# Nanobody recognition of a NIPSNAP domain-containing protein

The target was a NIPSNAP domain-containing protein: MLHQLRIYEIFERNKAAFHARFRDHAARIMARHGFKIVAMWETRSATRTEFAYILAWPDAETKAARWASFMADPEWTEIKRVTAIEHGDLVGAIEDRLMVLTDYSPRL

The starting binder was a nanobody, numbered sequentially along its chain: QLQLVESGGGLVQAGGSMRLSCAASRNVGDFDVGWHRQAPGKQRELVAQIYGTHIYYADSVKGRFTISRDNTKNTVYLQMNSLKVEDTAVYYCAAFNDSKDRWYWGQGTQVTVSS

A model of the two together, with the target as the first chain:
């Protein structure tokens, strides 16, 4: 079991559009490709607003395959195109960490 | 920074064939790369897309168009066969990098199919 932490910088001027895209489209399309979202958060650091989420994967091979099928999804491609035209870039910096749960951690 | 330059467009008779090329300024093996088209008075539509081994075609072009890539030349191709007048459009090469959530677009190449 692997976990993947994703942290997006999101811009205040179009934060509502980011959440609409993720809530109404990205999460559903991810589920169609076999993604398991553990949880999703909004948080703020001293310098920026962030959207963070954790994915659960049985192994790295499955993670790579499902990400590839998601990225190639034509519905997702069209949604990204339309939102970029309407709002510009919704996301700034992206952090991505692959993690292994410690044996003393509570189960997720 | 990524630049994309399309080539290969022009005039062709209905039933004919044409190959479009999209030259990238650097390797795009990790990008989602595709062809979009825009006919006069219509919205831009996704025609074909490739990411890794995954390929998508719009229903209107399945069986007639083939997308491929040559990573040694940083080039993506669209082979268009059995062309129809309704395939007339400006064709754009596009790439998306998920690690930056960014689109890169070419300037477009005109394809005109005459009867």
């Amino acid at each position: 079991m692997l976990h993947q932490l994703r942290i997006y910088e999101i811009f205040e001027r179009n934060k509502a559009a980011f959440h609409a895209r993720f809530r109404d489209h990205a999460a559903r399309i991810m589920a169609r490709h076999g993604f398991k979202i553990v949880a999703m958060w909004e948080t703020r650091s001293a310098t920026r607003t962030e959207f963070a989420y954790i994915l659960a994967w049985p192994d790295a091979e499955t993670k790579a395959a499902r990400w590839a099928s998601f990225m190639a999804d034509p519905e997702w491609t069209e949604i990204k195109r339309v939102t970029a035209i309407e709002h510009g870039d919704l996301v700034g910096a992206i952090e991505d960490r692959l993690m292994v749960l410690t044996d003393y951690s509570p189960r997720l | 920074q990524l630049q994309l330059v399309e080539s290969g467009g022009g005039l062709v008779q209905a039933g004919g064939s044409m190959r479009l090329s999209c030259a990238a300024s650097r390797n795009v093996g990790d990008f989602d790369v595709g062809w979009h088209r825009q006919a006069p008075g219509k919205q831009r539509e996704l025609v074909a897309q490739i990411y890794g081994t995954h390929i998508y075609y719009a229903d209107s072009v399945k069986g007639r168009f083939t997308i491929s890539r040559d990573n040694t030349k940083n080039t993506v191709y669209l082979q268009m066969n059995s062309l129809k007048v309704e395939d007339t459009a400006v064709y754009y090469c596009a790439a998306f990098n998920d690690s930056k959530d960014r689109w890169y677009w070419g300037q477009g190449t005109q394809v005109t199919v005459s009867s």

All structures and effects were computed rather than measured, with each outcome drawn from a comparison of predicted interfaces.

## CDR3 and its charged and aromatic contacts

The first design changed binder aspartate 101 to valine. Asp101, in the CDR3 loop, had formed a salt bridge with target Arg21 and rested against target Val91. The swap was expected to lower affinity sharply. No reliable binding arrangement emerged, probably because valine could not answer the arginine's positive charge.

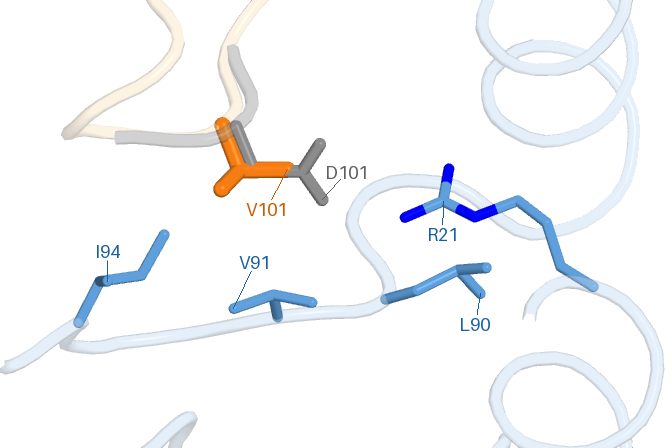
Aspartate 101 to valine, overlaid on the earlier pose, with the old side chain gray, the new one orange, and target Arg21, Val91 and Ile94 blue. Here and below, any dashes link polar atoms that lie close in one sampled model; a bond that most other predictions lack is treated as absent in the text.

The next swap was arginine 102 to tyrosine. Arg102 had lain against target Asp89 in a salt bridge and hydrogen-bonded to the backbone of target Val91. The variant was predicted to be a far worse binder than the running best. Its position on the target was uncertain, suggesting that a neutral, rigid ring was a poor partner for this acidic loop.

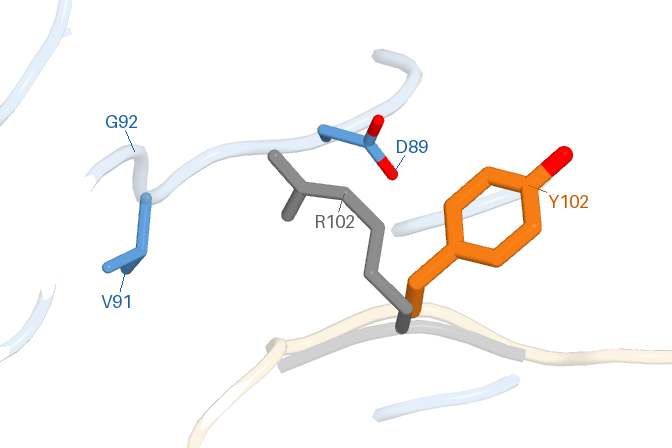
Arginine 102 to tyrosine, overlaid on the earlier pose beside target Asp89 and Val91.

One design combined phenylalanine 96 to tryptophan with aspartate 101 to glutamate. Phe96 had touched target Met71 and Lys80, and Asp101 target Arg21 and Val91. With both swaps, predicted binding improved greatly, and this became the running best. Trp96 kept the same partners, while Glu101 kept the salt bridge and the Val91 contact and also reached target Ile94. Binder Asp98 gained a contact with target Trp67. Larger side chains of similar chemistry may have filled the site better, though neither swap could be credited alone.

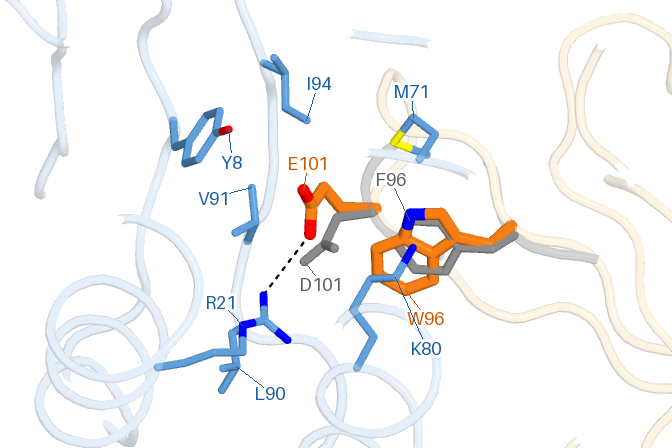
Phenylalanine 96 to tryptophan and aspartate 101 to glutamate, with target Arg21, Met71, Lys80, Val91 and Ile94.

Tryptophan 103 to alanine removed a side chain that had lain across target Thr77, Lys80 and Arg81, where the residue also hydrogen-bonded to the Lys80 backbone. The swap was expected to reduce affinity severely. The binder could not be placed with confidence, presumably because a methyl group left bare the helix surface that the indole ring had covered.

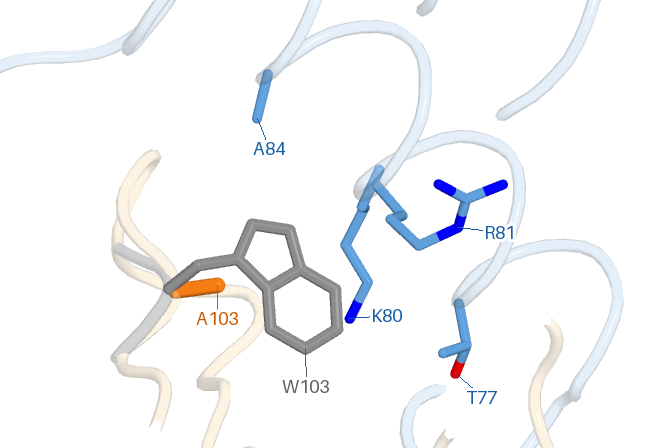
Tryptophan 103 to alanine, superimposed on the earlier pose against target Thr77, Lys80 and Arg81.

## The loops around target Met71

Aspartate 32 to histidine, in CDR1, came with histidine 54 to phenylalanine, in CDR2. Asp32 had only grazed target Met71 and Thr77, whereas His54 had sat against target Ala68, Ser69 and Ala72. The variant was modelled as a much poorer binder than the running best. It gave no dependable complex, and the loss could not be assigned to either swap.

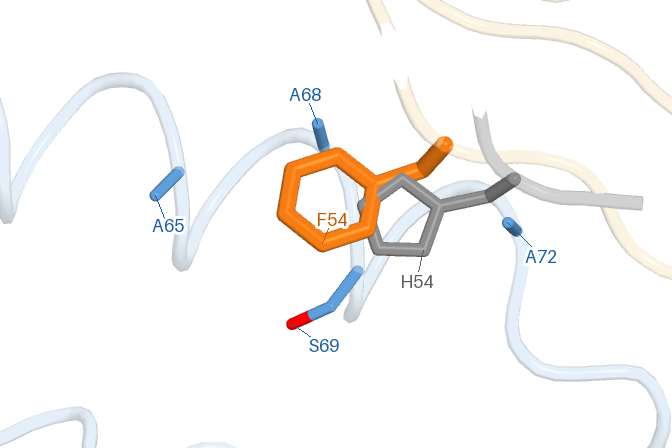
Histidine 54 to phenylalanine, with target Ala68, Ser69 and Ala72.

Aspartate 98 to tyrosine replaced a CDR3 residue that had made a salt bridge with target Arg6 and touched target Trp67 and Met71. With tyrosine there, computed binding weakened greatly. No convincing fit was found, which could have reflected the lost negative charge, the added bulk or both.

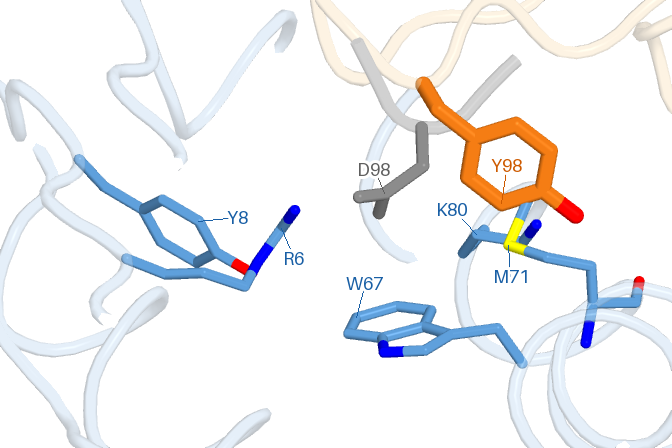
Aspartate 98 to tyrosine, overlaid on the earlier pose near target Arg6, Trp67 and Met71.

Asparagine 97 to glutamate altered the neighbouring binder residue, which had merely brushed target Met71. The swap was expected to raise affinity, and it was carried forward. Glu97 made no persistent contact with the target, and binder Asp98 lost its contact with target Trp67. The contacts therefore did not explain the gain.

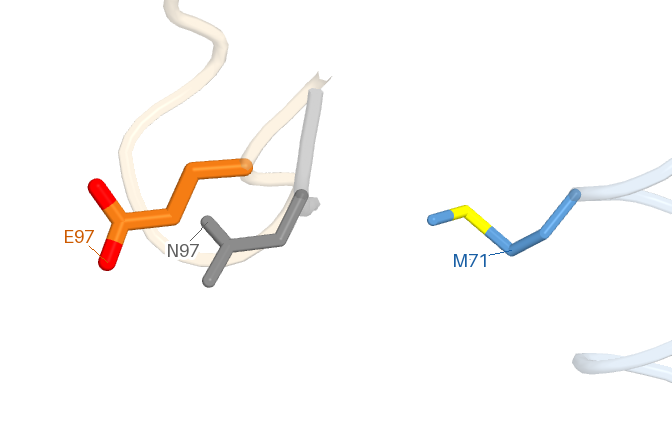
Asparagine 97 to glutamate, beside target Met71.

In the running best, binder Asp32 now hydrogen-bonded to target Thr77, and the next design changed aspartate 32 to lysine. This variant was predicted to bind far less well than the running best. Its placement was unresolved, perhaps because a long, positive side chain was unwelcome near target Lys80.

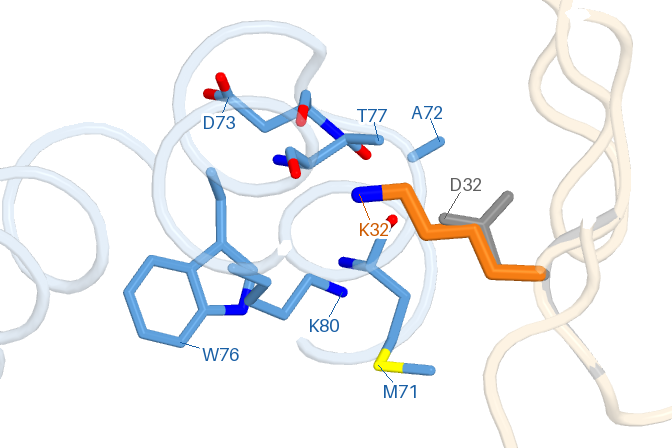
Aspartate 32 to lysine, superimposed on the earlier pose near target Met71, Thr77 and Lys80.

Tryptophan 96 to lysine replaced a ring that by this stage leaned on target Lys80. With this swap, predicted binding fell steeply. No trustworthy complex formed, and a plausible reason was that a broad packing surface had given way to a charge that repelled the target lysine.

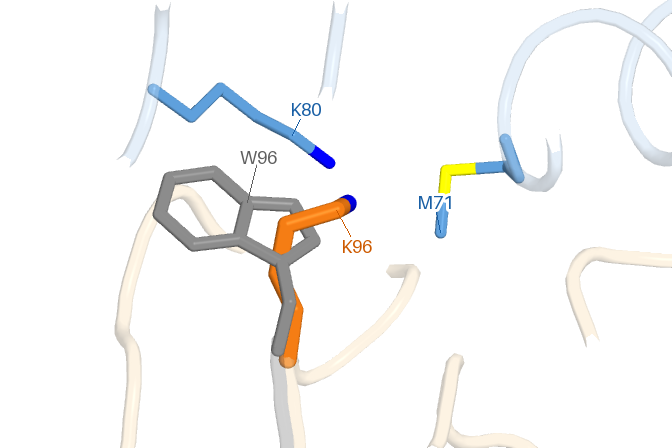
Tryptophan 96 to lysine, overlaid on the earlier pose with target Met71 and Lys80.

Tryptophan 96 to histidine put a smaller ring at the same contact with target Lys80. The swap was expected to lower affinity greatly, and the binder again lacked a well-defined position. Since histidine is mostly neutral, repulsion alone seemed insufficient to explain both results, and the site probably called for a large, hydrophobic ring.

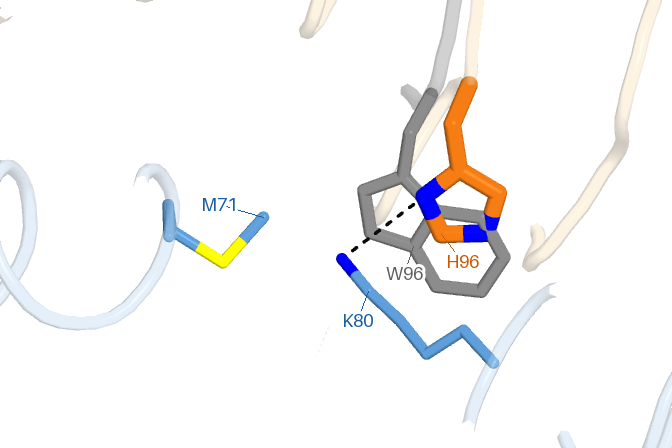
Tryptophan 96 to histidine, with target Met71 and Lys80.

## The target loop at Asp89

Arginine 102 to tyrosine was then made in the current running best, where Arg102 still held target Asp89 and the backbone of target Val91. The variant was computed to be a far weaker binder than the running best. It had no reliable fit, so the swaps accumulated in CDR3 had apparently not made the ring acceptable.

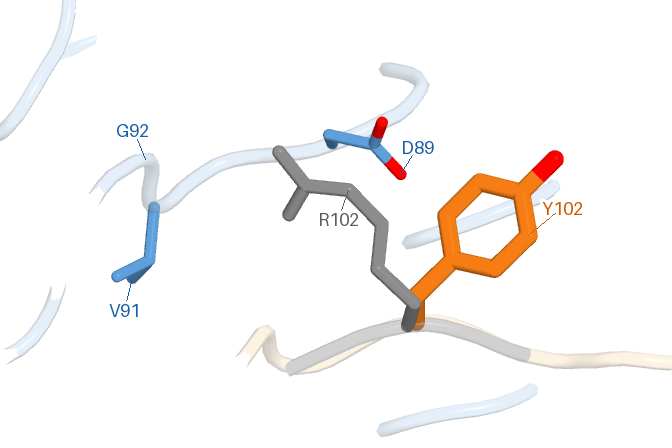
Arginine 102 to tyrosine, with target Asp89, Val91 and Gly92.

Arginine 102 to leucine set a smaller, nonpolar side chain where arginine had met target Asp89 and Val91. With leucine, modelled binding weakened, though less than with tyrosine. Leu102 only skimmed Asp89, without the salt bridge or backbone hydrogen bond. Losing the charge probably carried a cost, while leucine may have been easier to accommodate than a ring.

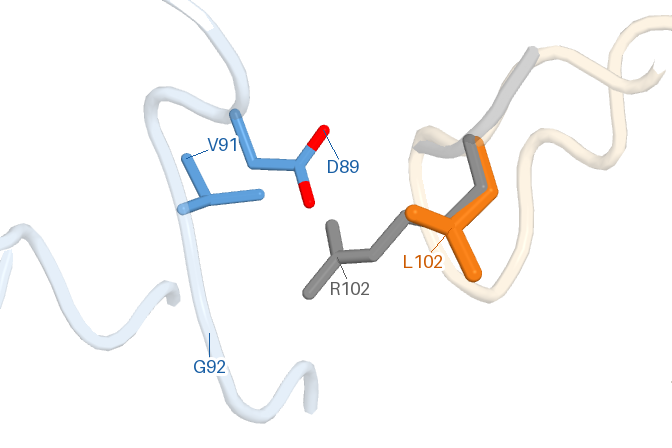
Arginine 102 to leucine, beside target Asp89 and Val91.

Arginine 102 to lysine changed the shape of the positive group facing target Asp89 and Val91. The swap was expected to leave affinity about intact, and the running best kept its arginine. Lys102 made only marginal contact with Asp89 and preserved neither polar bond. Set beside leucine, this suggested that a positive charge near the loop mattered more than the exact contacts.

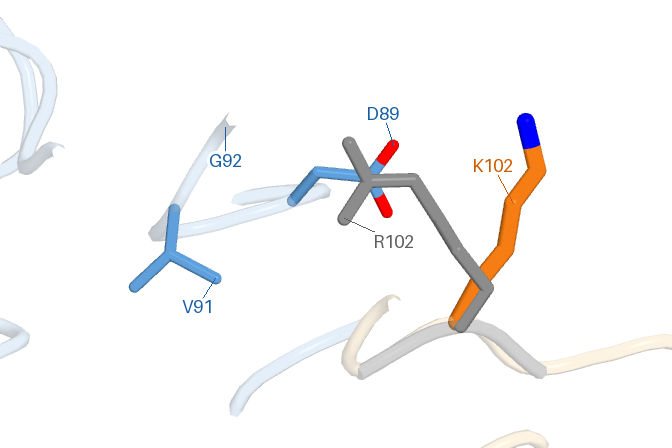
Arginine 102 to lysine, beside target Asp89 and Val91.

## The helical face around target Thr77 and its flanks

Glutamine 49 to histidine was paired with arginine 102 to glutamate. Gln49, in CDR2, had hydrogen-bonded to the backbone of target Ala72 and to target Thr77, against which it also rested, while Arg102 had engaged target Asp89 and Val91. The variant was predicted to be a much worse binder than the running best. It could not be positioned reliably. Repulsion between Glu102 and Asp89 was a likely contributor, but the swaps were not tested separately.

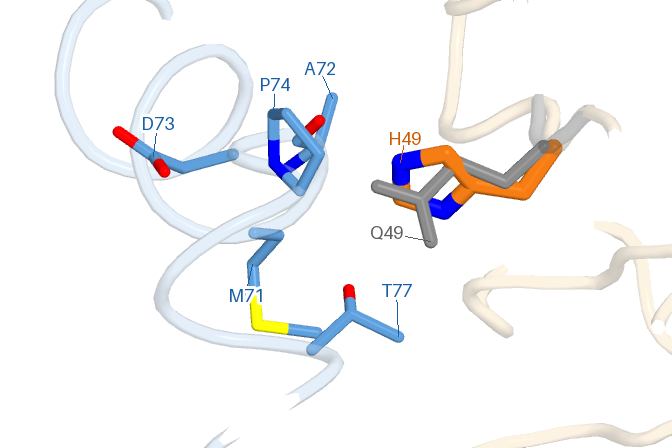
Glutamine 49 to histidine, overlaid on the earlier pose near target Ala72 and Thr77.

Glutamine 49 to lysine, made alone, altered the same link between target Ala72 and Thr77. With lysine, predicted binding weakened sharply. Yet Lys49 hydrogen-bonded to Thr77 and to the target backbone at Met71 and Ala72, and it lay against Ala72 and Thr77. These contacts did not account for the loss, though partly burying a charge may have cost more than the bonds returned.

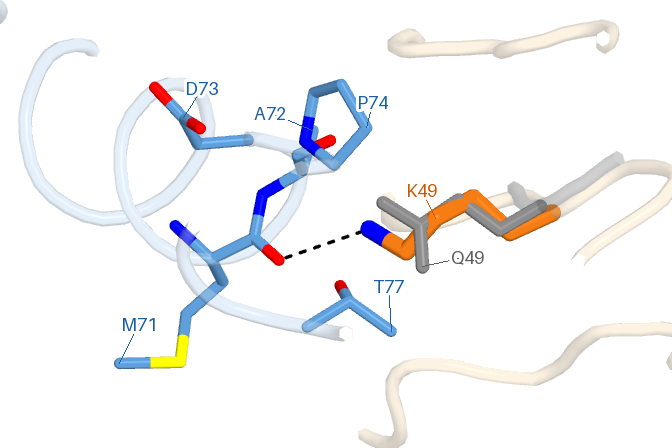
Glutamine 49 to lysine, with target Met71, Ala72 and Thr77.

Back in CDR3, glutamate 101 to tyrosine replaced the residue that had paired with target Arg21 and touched target Val91 and Ile94. The swap was expected to cut affinity heavily, and no credible arrangement remained. Together with the earlier valine, it implied that nonpolar surface could not substitute for an acid opposite Arg21.

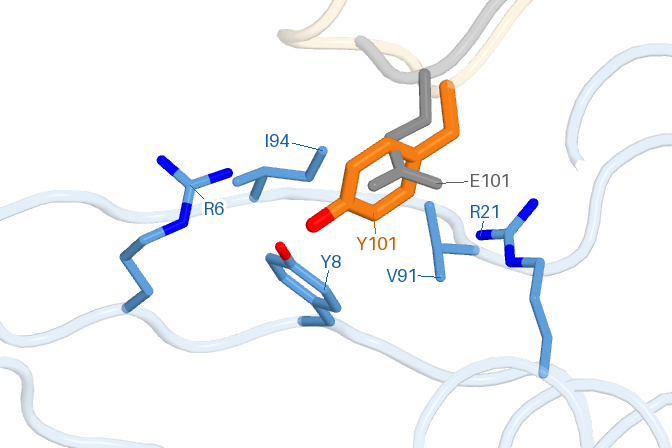
Glutamate 101 to tyrosine, superimposed on the earlier pose near target Arg21, Val91 and Ile94.

Another design joined glutamine 49 to aspartate with tyrosine 51 to isoleucine. Gln49 had linked target Ala72 and Thr77, and Tyr51 had covered target Ala68 and Met71. The variant was modelled as a far poorer binder than the running best. Its binding geometry was uncertain, and the shorter, charged residue at 49, the missing ring at 51 or both could have been responsible.

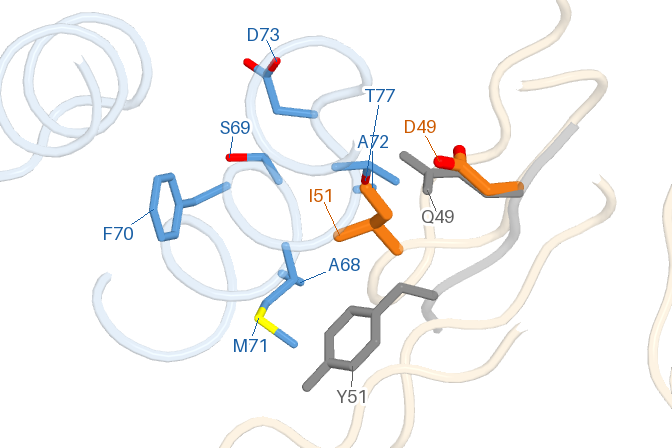
Glutamine 49 to aspartate and tyrosine 51 to isoleucine, overlaid on the earlier pose with target Ala68, Met71, Ala72 and Thr77.

Serine 99 to valine accompanied tryptophan 103 to aspartate. Ser99 had scarcely reached target Ile94, whereas Trp103 had spanned target Thr77, Lys80 and Arg81. With these swaps, computed binding dropped steeply, and no settled complex was obtained. The earlier alanine swap pointed to loss of the indole as a likely cause, although a contribution from Val99 could not be excluded.

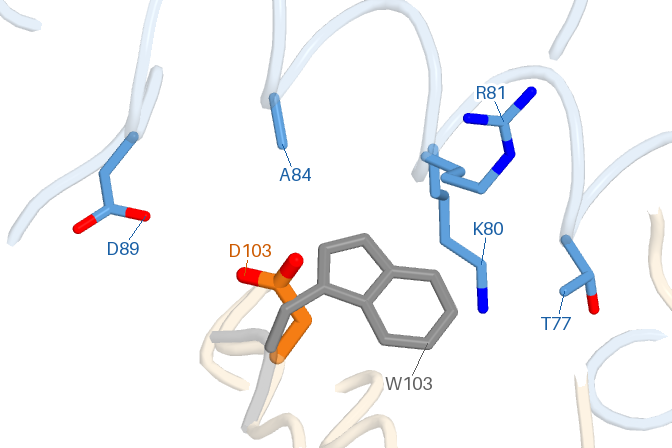
Tryptophan 103 to aspartate, overlaid on the earlier pose against target Thr77, Lys80 and Arg81.

Aspartate 32 to leucine removed the CDR1 acid that had hydrogen-bonded to target Thr77. The swap was expected to raise affinity, and the design became the running best. Leu32 nestled against Thr77, and binder Tyr51 regained a contact with target Ala72. Binder Arg102 kept its salt bridge to target Asp89 but lost its close packing there and its hydrogen bond to target Val91. Nonpolar contact with the threonine may have suited this spot better than a charge of either sign.

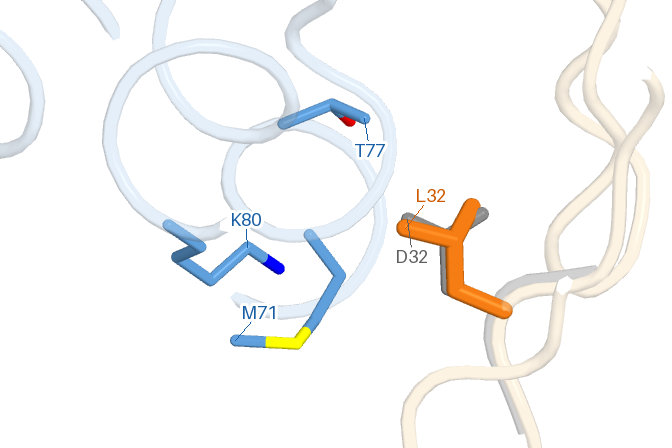
Aspartate 32 to leucine, with target Met71, Thr77 and Lys80.

## The interface as a whole

The best design overall carried aspartate 32 to leucine, phenylalanine 96 to tryptophan, asparagine 97 to glutamate and aspartate 101 to glutamate. It was predicted to bind far better than the starting nanobody, through a confidently modelled interface.

Its sequence was: QLQLVESGGGLVQAGGSMRLSCAASRNVGDFLVGWHRQAPGKQRELVAQIYGTHIYYADSVKGRFTISRDNTKNTVYLQMNSLKVEDTAVYYCAAWEDSKERWYWGQGTQVTVSS

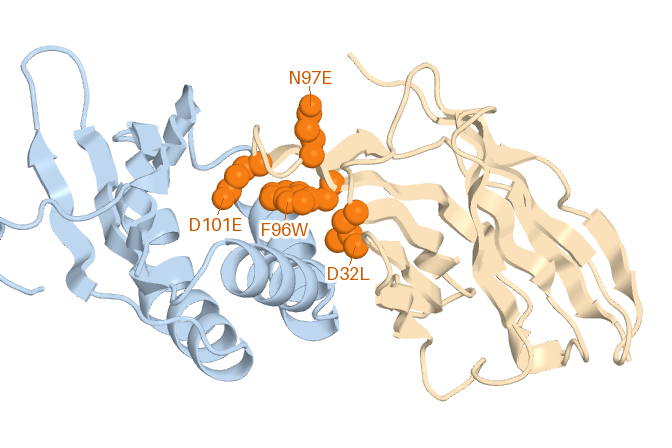
The whole final complex, with the target pale blue, the binder pale orange and the side chains that differ from the start as orange spheres.

Against the target's helical face, the predictions favored large aromatic side chains at binder positions 96 and 103, both meeting target Lys80. Around target Thr77 they favored nonpolar leucine at 32 and neutral, hydrogen-bonding glutamine at 49. Binder Tyr51 and His54 covered the surface around target Ala68 and Ala72, but were changed only alongside other residues. Binder Tyr56 and framework residues Arg44, Leu46 and Trp105 also met the target and were never varied.

Elsewhere the predictions favored complementary charges: an acid at binder position 101 for target Arg21, and arginine or lysine at 102 near target Asp89. Aspartate was preferred to tyrosine at 98, although in the best design it touched target Met71 without its earlier salt bridge to target Arg6. Glutamate at 97 was favored despite having no steady partner.

The swaps to avoid, by these predictions, were those that put small or charged residues at 96 or 103, lysine at 32 or 49, or neutral side chains in place of the charges at 101 and 102. Tyrosine was strongly disfavored at 98, 101 and 102 alike.